Sequence edits in a minibinder against DNA-3-methyladenine glycosylase II

The target was DNA-3-methyladenine glycosylase II from Actinomycetota.

Target sequence: MRREHTVDLDVRGPWSLATSRRFWEGFAPAALPEQADDGHLRTVFRVEGDWTRAEADVTQETETTRVVVRGDGDLDAAAEQVARFLALDLDATTWPDVGRRDPVVGDVQERLPGLRPCGFHSPYEAAAWAVLSQRVAVPQAARMRAGLVERHGDDGAFPAPARLRELAPGLDLPGRKAEYLGAVADAALAGRLDTLALRALDPDEARREVAEIHGLGPFAADLVVLRGANVPDAVPTSERRLRAIVAERYPGRDLDEVAGSWRPWRTWGSFHLRAAFTASLEARTA

Starting minibinder sequence: MKIKDLPIDVAYSIVDFYIENYEKYKGDKEFKKLVKSIIIYIDENTEGLDEELYELLEKFKKEE

Modelled complex:
Amino acid sequence: MRREHTVDLDVRGPWSLATSRRFWEGFAPAALPEQADDGHLRTVFRVEGDWTRAEADVTQETETTRVVVRGDGDLDAAAEQVARFLALDLDATTWPDVGRRDPVVGDVQERLPGLRPCGFHSPYEAAAWAVLSQRVAVPQAARMRAGLVERHGDDGAFPAPARLRELAPGLDLPGRKAEYLGAVADAALAGRLDTLALRALDPDEARREVAEIHGLGPFAADLVVLRGANVPDAVPTSERRLRAIVAERYPGRDLDEVAGSWRPWRTWGSFHLRAAFTASLEARTA
Amino acid sequence: MKIKDLPIDVAYSIVDFYIENYEKYKGDKEFKKLVKSIIIYIDENTEGLDEELYELLEKFKKEE
Repeated sequence: MRREHTVDLDVRGPWSLATSRRFWEGFAPAALPEQADDGHLRTVFRVEGDWTRAEADVTQETETTRVVVRGDGDLDAAAEQVARFLALDLDATTWPDVGRRDPVVGDVQERLPGLRPCGFHSPYEAAAWAVLSQRVAVPQAARMRAGLVERHGDDGAFPAPARLRELAPGLDLPGRKAEYLGAVADAALAGRLDTLALRALDPDEARREVAEIHGLGPFAADLVVLRGANVPDAVPTSERRLRAIVAERYPGRDLDEVAGSWRPWRTWGSFHLRAAFTASLEARTA
Repeated sequence: MKIKDLPIDVAYSIVDFYIENYEKYKGDKEFKKLVKSIIIYIDENTEGLDEELYELLEKFKKEE
């Protein structure tokens, strides 16, 4: 029987699981098998530190967010990781101030109340996705990841770094992805992909350090730091889609100028614009 | 075959070919236009552009 740990979080600032869950479930690398339509967010992941498998079941009722984690490892760490993954460990009471300073963001806040950035449970899992997604269509990358989980994972969890390192020389993947996954595993084991370590650095320094990992570049560093470590105040450097949104919605101004007004929530500003306007852009190109 | 039907690996091969043969094709306005369209297609059908393709796309915009 697997051990279980329950935490009730007192989340500071705007937060909606229902709104945030919609965005996470539509994100290809986090796309899970069919979920029950019961308001739960259910996920399986690797716990940073001991790399054991954990499951999480997250619910929100009125003013309480409940996180239930199950696994054989450090369940306190697992629960804290889920909180970081959903940005629930941050005091976001000043996030509405950004919308008052920037009416475009303010409109998005009204349309998507309580949305918080999420994406990957760890920089390790984000780095693995960055490698798998190189030079292939998103659905192909998702199939490769699903294949690794099925053949070499642990009941839905991605392989732990030690296991991935062992597997990497024998993996049949396009290009140099197998070699690069081995480098990601080594980096995780060396502590170069730890969330708290990356958050302790200036975001530009964190991205430079991630980009030094063999097989990762500036695009991967953005993903790992901003979506893997969920750093709240940095601007994506290689995001053409975000720049297109800004060009349309802020005529005559560029991303760096506009994002200055989002401090200390620049990642959140970027995330909200992408969430609100990506579907509109896709509909118009059909 | 339209660009929308192009396999991603073929799209990258065409862009790689242009880059590798830049001196030969830098004045070919029609090939440049095609490569620009393919880079946008890559961006729309992958996680996004790597730094090289992003910078190349920005270079094309400035040259217009």

All structures and changes in binding described here were predicted by a computational model, and none was measured.

1. Asp16→Asn was predicted to be deleterious. In the starting design, Asp16 on binder helix 1 formed a salt bridge with target Arg135. Asparagine is nearly the same size but has no charge, and the variant could not be placed reliably on the target. This suggested that the amide was a poor substitute for the carboxylate, though there were no new contacts to show why. The starting sequence remained the working design.

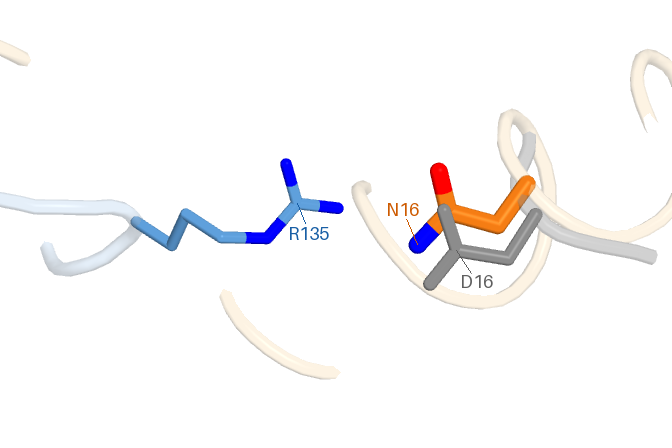
Asp16→Asn beside target Arg135, with the old side chain in gray, the new one in orange and the target in blue. Throughout, dashed lines are the polar contacts of just the one model drawn; some don't hold up in repeat predictions, and the text doesn't count them.

2. Ile8→Lys/Ile40→Val was disfavored by the calculation and was dropped. Ile8 on helix 1 had rested against target Val136 and Ala137, while Ile40 on helix 2 only grazed target Arg240. No dependable binding mode emerged for the variant. A lysine might be ill suited to a nonpolar patch next to target Arg135, but its effect could not be separated from that of the valine.

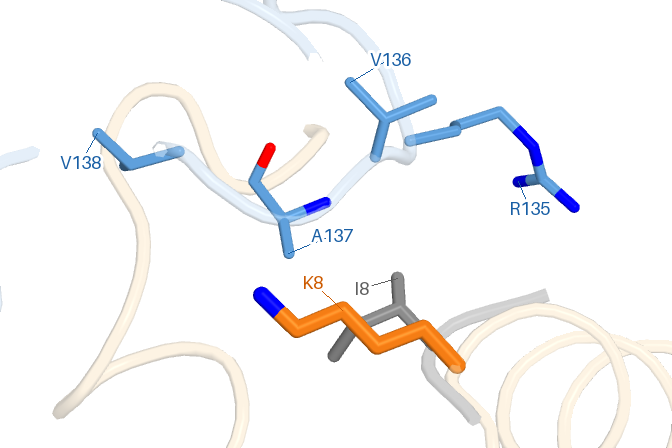
Ile8→Lys near target Arg135, Val136, Ala137 and Val138, with the variant laid onto the earlier design's pose.

3. The calculation disfavored Tyr12→Glu/Asp43→Leu. Tyr12 on helix 1 had lain against target Arg135. Asp43 on helix 2 had made close contact and a salt bridge with target Arg240, along with a backbone hydrogen bond to target Arg241. The variant's placement was too uncertain to assign contacts. Loss of either the aromatic ring or the helix 2 charge could have been responsible, and neither edit was kept.

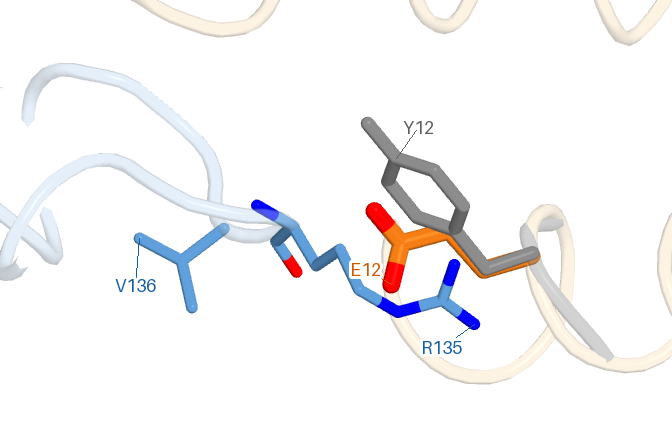
Tyr12→Glu near target Arg135 and Val136, with the variant superimposed on the earlier design's pose.

4. Asp16→Ser/Glu47→Gln was predicted to be neutral, leaving the working design unchanged. Ser16 lost the salt bridge and scarcely reached target Arg135. In the binder loop after helix 2, Gln47 reproduced the glutamate's hydrogen bond to target Trp129 and its contacts with Trp129, Ser133 and Phe219. That largely aromatic site apparently did not need a negative charge. The salt bridge at position 16 was also dispensable in this pairing, perhaps because serine was tolerated or because Gln47 offset a loss.

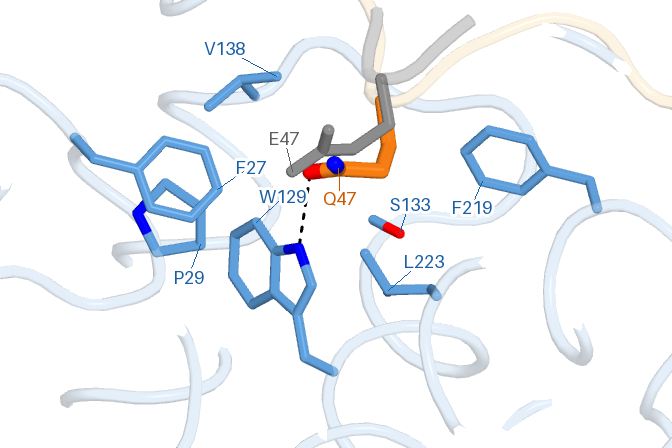
Glu47→Gln among target residues including Trp129, Ser133, Val138 and Phe219.

5. Asn45→Gln/Leu53→Ile was predicted to be beneficial and became the working design. At the end of helix 2, Gln45 preserved the asparagine's main-chain hydrogen bond with the backbone of target Val138. Position 53 on helix 3 had no consistent target contact before or after. Elsewhere, target Arg241 gained a salt bridge from binder Asp43 and a backbone hydrogen bond from binder Glu47. The benefit may therefore have come indirectly, through the seating of helix 2 and the loop, and could not be assigned to either edit alone.

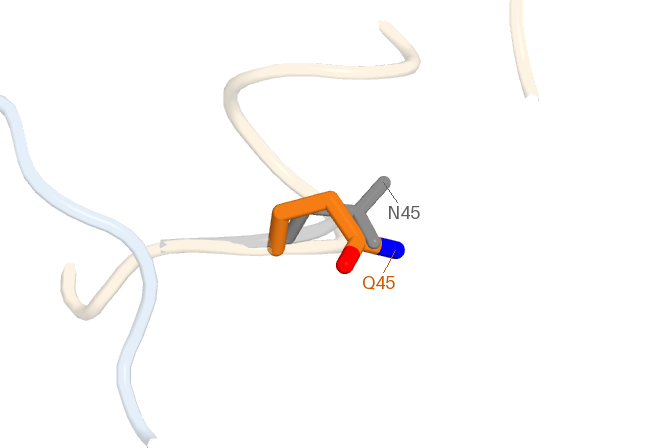
Asn45→Gln on the binder, with no target residue near enough to be drawn.

6. Asp16→Gln/Glu51→Ile was strongly disfavored by the calculation. The edits removed the acid that paired with target Arg135 and another, on helix 3, that lightly brushed target Pro218. The model found no convincing arrangement of the complex. Less negative charge facing an arginine-rich surface was a plausible cause, although the share of each edit was unknown. Both were discarded.

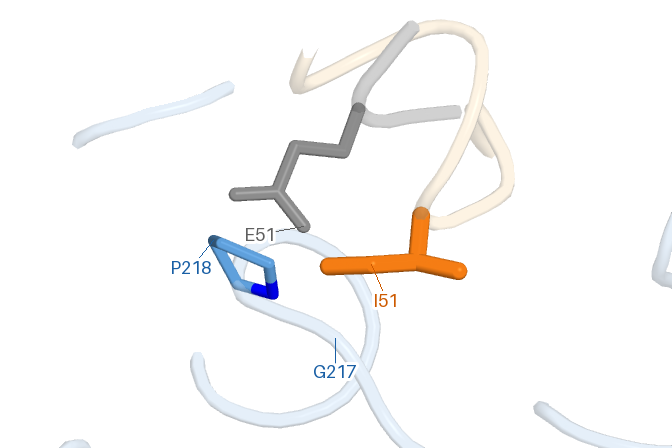
Glu51→Ile beside target Gly217 and Pro218.

7. The calculation favored Glu47→Val, and the edit entered the working design. Val47 stayed in contact with target Trp129, Ser133 and Phe219, while giving up the hydrogen bond to Trp129 and the backbone hydrogen bond to target Arg241. Since it was the only edit, the gain belonged to this loop position. A compact nonpolar side chain probably suited the aromatic surface better than a polar one, which must shed water to sit there and may not recover that cost through hydrogen bonding.

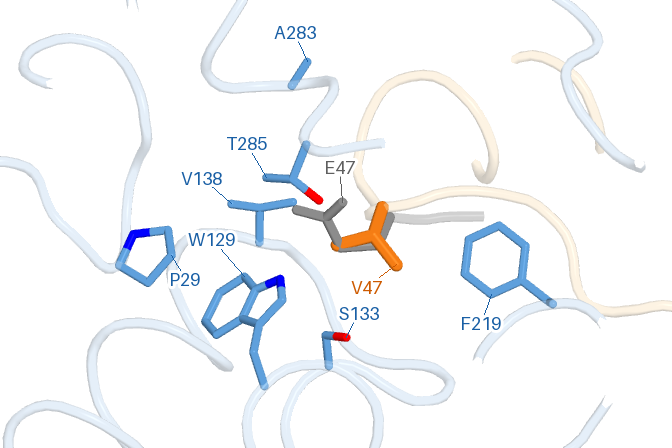
Glu47→Val among target residues including Pro29, Trp129, Ser133, Val138 and Phe219.

8. Asp16→Trp was predicted to be strongly deleterious and was not retained. The salt bridge with target Arg135 gave way to a glancing contact, so the indole supplied little packing in return for the lost charge. Serine had also lost this bridge in the neutral pair of round 4, which suggested that the bulk of tryptophan added to the penalty.

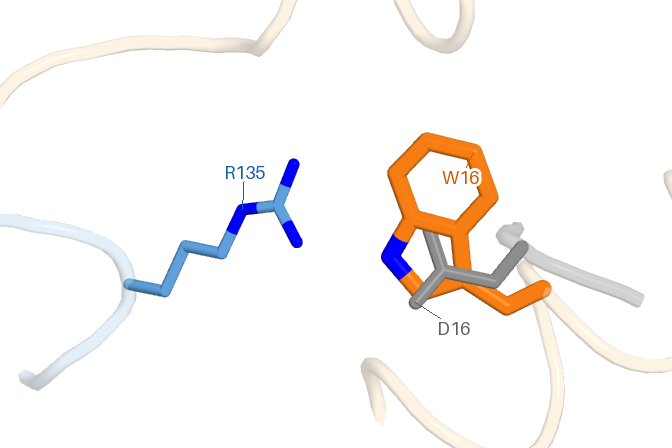
Asp16→Trp next to target Arg135.

9. Asp43→Val was disfavored by the calculation. Valine still leaned against target Arg240, but the aspartate's salt bridges to target Arg240 and Arg241 disappeared. This single edit indicated that nonpolar contact alone was probably insufficient at this point on helix 2, where a carboxylate could engage neighboring arginines together. The working design kept Asp43.

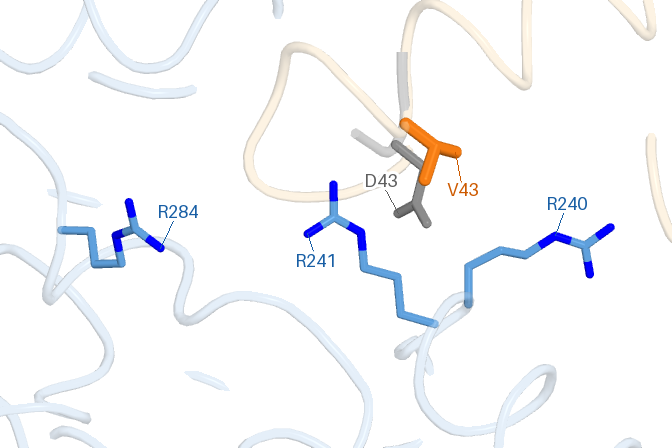
Asp43→Val with target Arg240, Arg241 and Arg284.

10. Asp16→Glu/Ile40→Phe was predicted to be deleterious and was set aside. Glu16 maintained the salt bridge with target Arg135, and Phe40 lay against target Arg240, as Ile40 did in the working design. The contacts thus did not explain the result. Both replacements were larger than the original residues, and either might have fitted less comfortably.

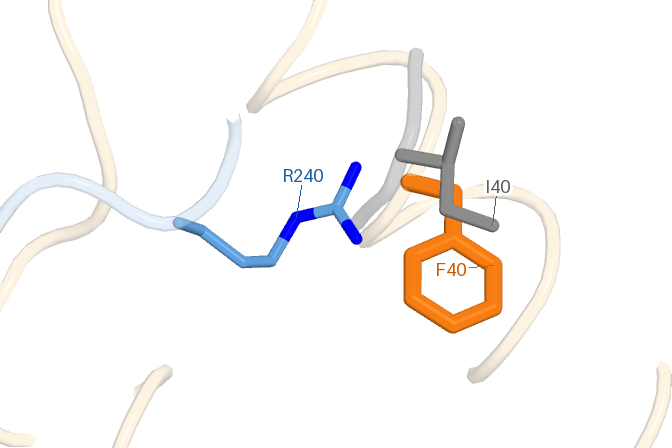
Ile40→Phe alongside target Arg240.

11. The calculation strongly disfavored Tyr12→Glu/Gln45→Ile. Glu12 remained against target Arg135 and added a salt bridge to it, but Ile45 lost the main-chain hydrogen bond with target Val138 and only skimmed target Ala137. The binder shifted, bringing its Thr46 against target Arg135 and Val136 and its Val47 into a main-chain hydrogen bond with Val136. Meanwhile Val47 left target Trp129, and binder Asp43 lost its salt bridge to target Arg241. The new interactions apparently did not repay the disruption, whichever edit caused it, and the working design stood.

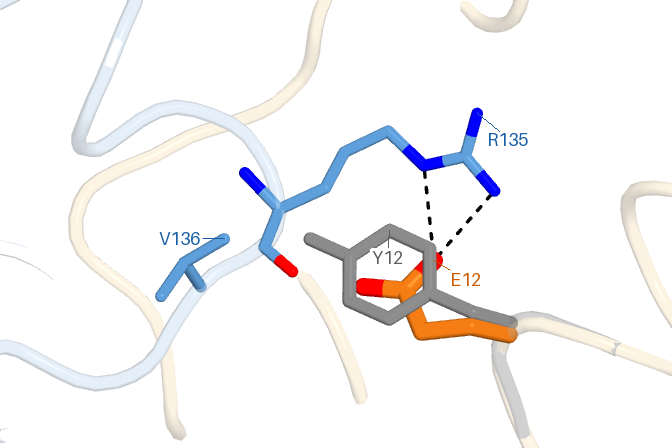
Tyr12→Glu near target Arg135 and Val136, with the old binder laid onto the new pose.

12. Gln45→His/Val47→Ile came out neutral in the calculation and was not adopted. His45 held the same main-chain hydrogen bond with target Val138. Ile47 covered target Trp129, Ser133 and Phe219 as valine had, and added a backbone hydrogen bond to target Arg241, while binder Ile8 settled against target Ala137. These additions brought no net predicted gain. The result was consistent with position 47 accepting either branched nonpolar residue.

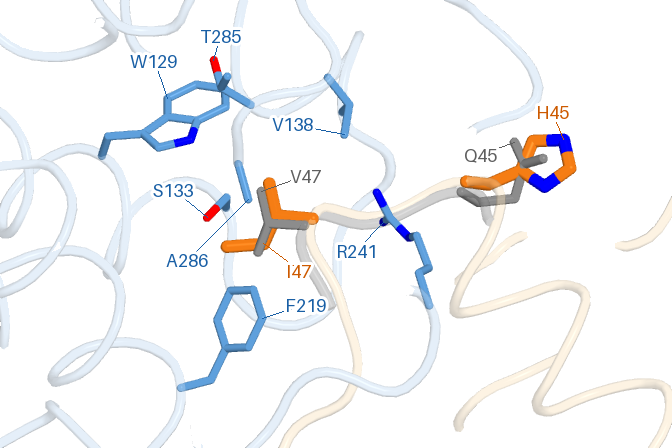
Gln45→His/Val47→Ile with target residues including Trp129, Ser133, Val138, Phe219 and Arg241.

13. Ile8→Val/Asp16→Glu was disfavored by the calculation and was not carried forward. In the working design, Ile8 made only marginal contact with target Arg135, Val136, Ala137 and Gln140, whereas Val8 sat more firmly against Val136 and Ala137. Glu16 again paired with Arg135, so no lost bond accounted for the decline. Its presence both here and in round 10 suggested that the extra methylene gave a less favorable salt bridge, although that edit was not isolated.

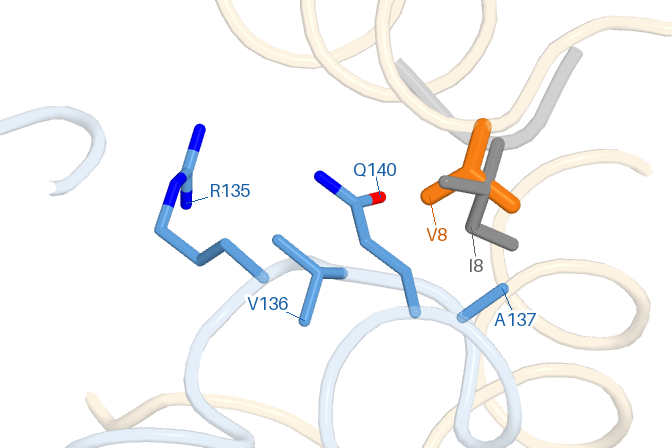
Ile8→Val beside target Arg135, Val136, Ala137 and Gln140.

14. Gln45→Glu was predicted to be neutral, and Gln45 stayed in the working design. The hydrogen bond with target Val138 persisted despite the added charge. Because that bond joins backbone atoms on both sides, it could plausibly survive a range of side chains, as it had with asparagine, glutamine and histidine. It had been lost in the variant containing the β-branched Ile45.

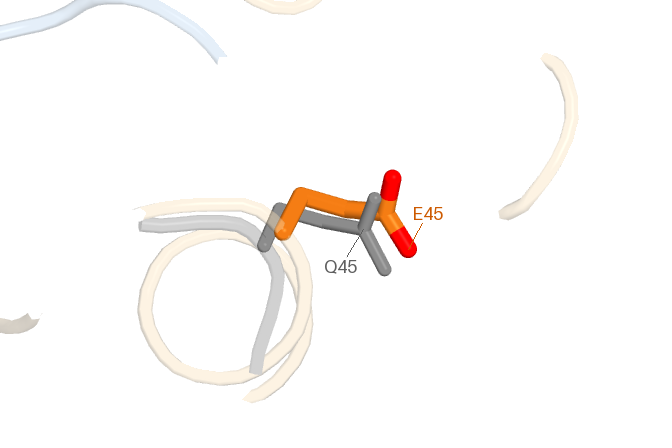
Gln45→Glu on the binder, with no target residue within drawing distance.

15. The calculation neither favored nor disfavored Ile8→Val/Glu44→Ala, so the working design was unchanged. Val8 again nestled against target Val136 and Ala137. On helix 2, Glu44 had been at the fringe of target Arg241, and Ala44 made similarly faint contact with target Arg241 and Thr285. Unless the edits offset each other, both were tolerated, which pointed further toward Glu16 as the liability in round 13.

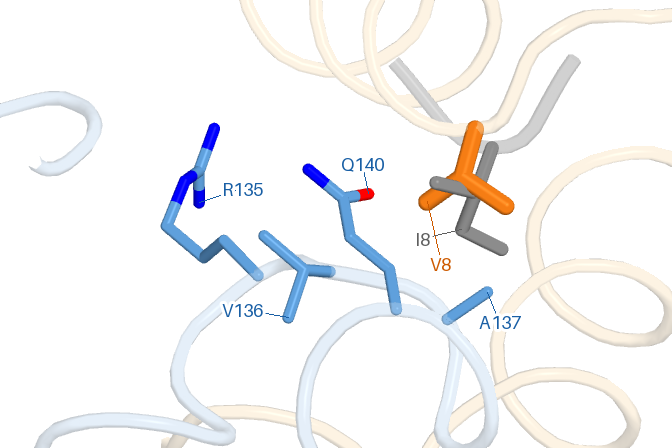
Ile8→Val with target Arg135, Val136, Ala137 and Gln140.

16. Tyr54→Phe/Leu57→Tyr was predicted to be beneficial, and both helix 3 edits joined the working design. Tyr54 had touched target Ser238 and hydrogen-bonded to target Arg243. Without the hydroxyl, Phe54 lost that bond but lay across a broader surface made by target Ser238, Glu239, Arg240 and Arg243. Tyr57 preserved the leucine's contact with Arg240. Aromatic rings can sit well against both the aliphatic stem and the flat charged tip of arginine, so either edit, or both, could have supplied the gain.

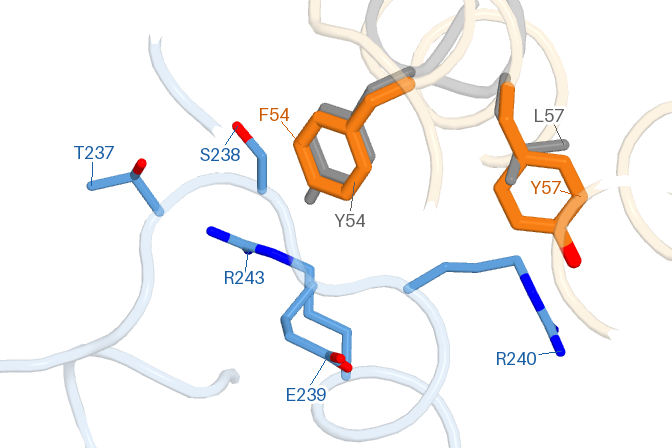
Tyr54→Phe/Leu57→Tyr with target Thr237, Ser238, Glu239, Arg240 and Arg243.

17. Tyr12→Phe was predicted to be neutral. Phenylalanine rested against target Arg135 just as tyrosine had, suggesting that the ring provided the contact and the hydroxyl contributed little. Tyr12 was retained.

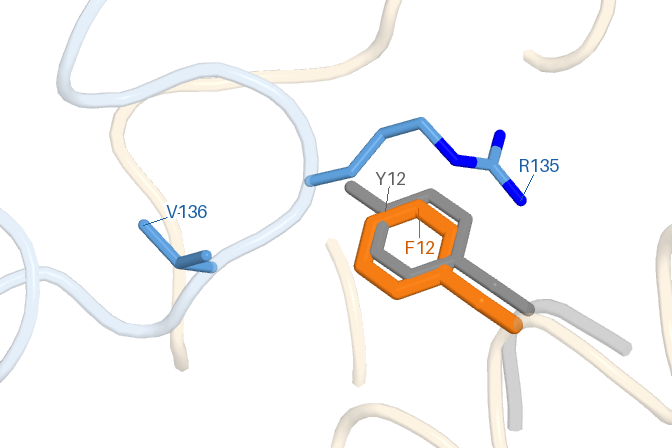
Tyr12→Phe beside target Arg135 and Val136.

The best design overall was the working design from round 16, carrying Asn45→Gln/Glu47→Val/Leu53→Ile/Tyr54→Phe/Leu57→Tyr. The calculation strongly favored it over the starting design, and its interface was predicted with confidence.

Final minibinder sequence: MKIKDLPIDVAYSIVDFYIENYEKYKGDKEFKKLVKSIIIYIDEQTVGLDEEIFELYEKFKKEE

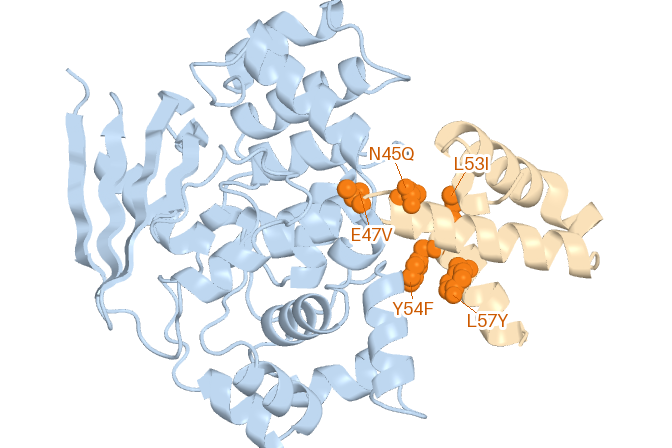
The whole final complex, with the target in pale blue, the binder in pale orange and the side chains that differ from the start as orange spheres.

Taken together, the predictions favored a binder that met the target's arginines with both acids and aromatic rings. In the final model, target Arg135 formed salt bridges with binder Asp16 and Asp50 and lay against Tyr12, where phenylalanine served about equally well. Binder Asp43 bridged target Arg240 and Arg241, and binder Ile40, Leu49, Phe54 and Tyr57 gathered around Arg240. Phe54 and Tyr57 were supported only as a pair. Binder Thr46 added a backbone hydrogen bond to Arg241, and binder Glu51 contacted target Pro218. Thr46, Leu49 and Asp50 were never edited, so their side-chain preferences remained unknown.

Against target Trp129, Ser133 and Phe219, the predictions favored a branched nonpolar residue at binder position 47, with valine preferred to glutamate and isoleucine apparently tolerated. At position 45 they accepted glutamine, glutamate or histidine, each of which preserved the main-chain hydrogen bond to target Val138.

The predictions argued against a nonpolar replacement for Asp43 and against asparagine, tryptophan and probably glutamate at position 16, where only serine appeared in a neutral variant. Lys8, Glu12, Gln16, Val40, Phe40, Ile45 and Ile51 occurred only in disfavored pairs and were therefore suspect without being individually implicated. The pattern favored for this target was short acids at binder positions 16 and 43, aromatic rings at 12, 54 and 57, a compact nonpolar side chain at 47 and an undisturbed backbone contact at 45.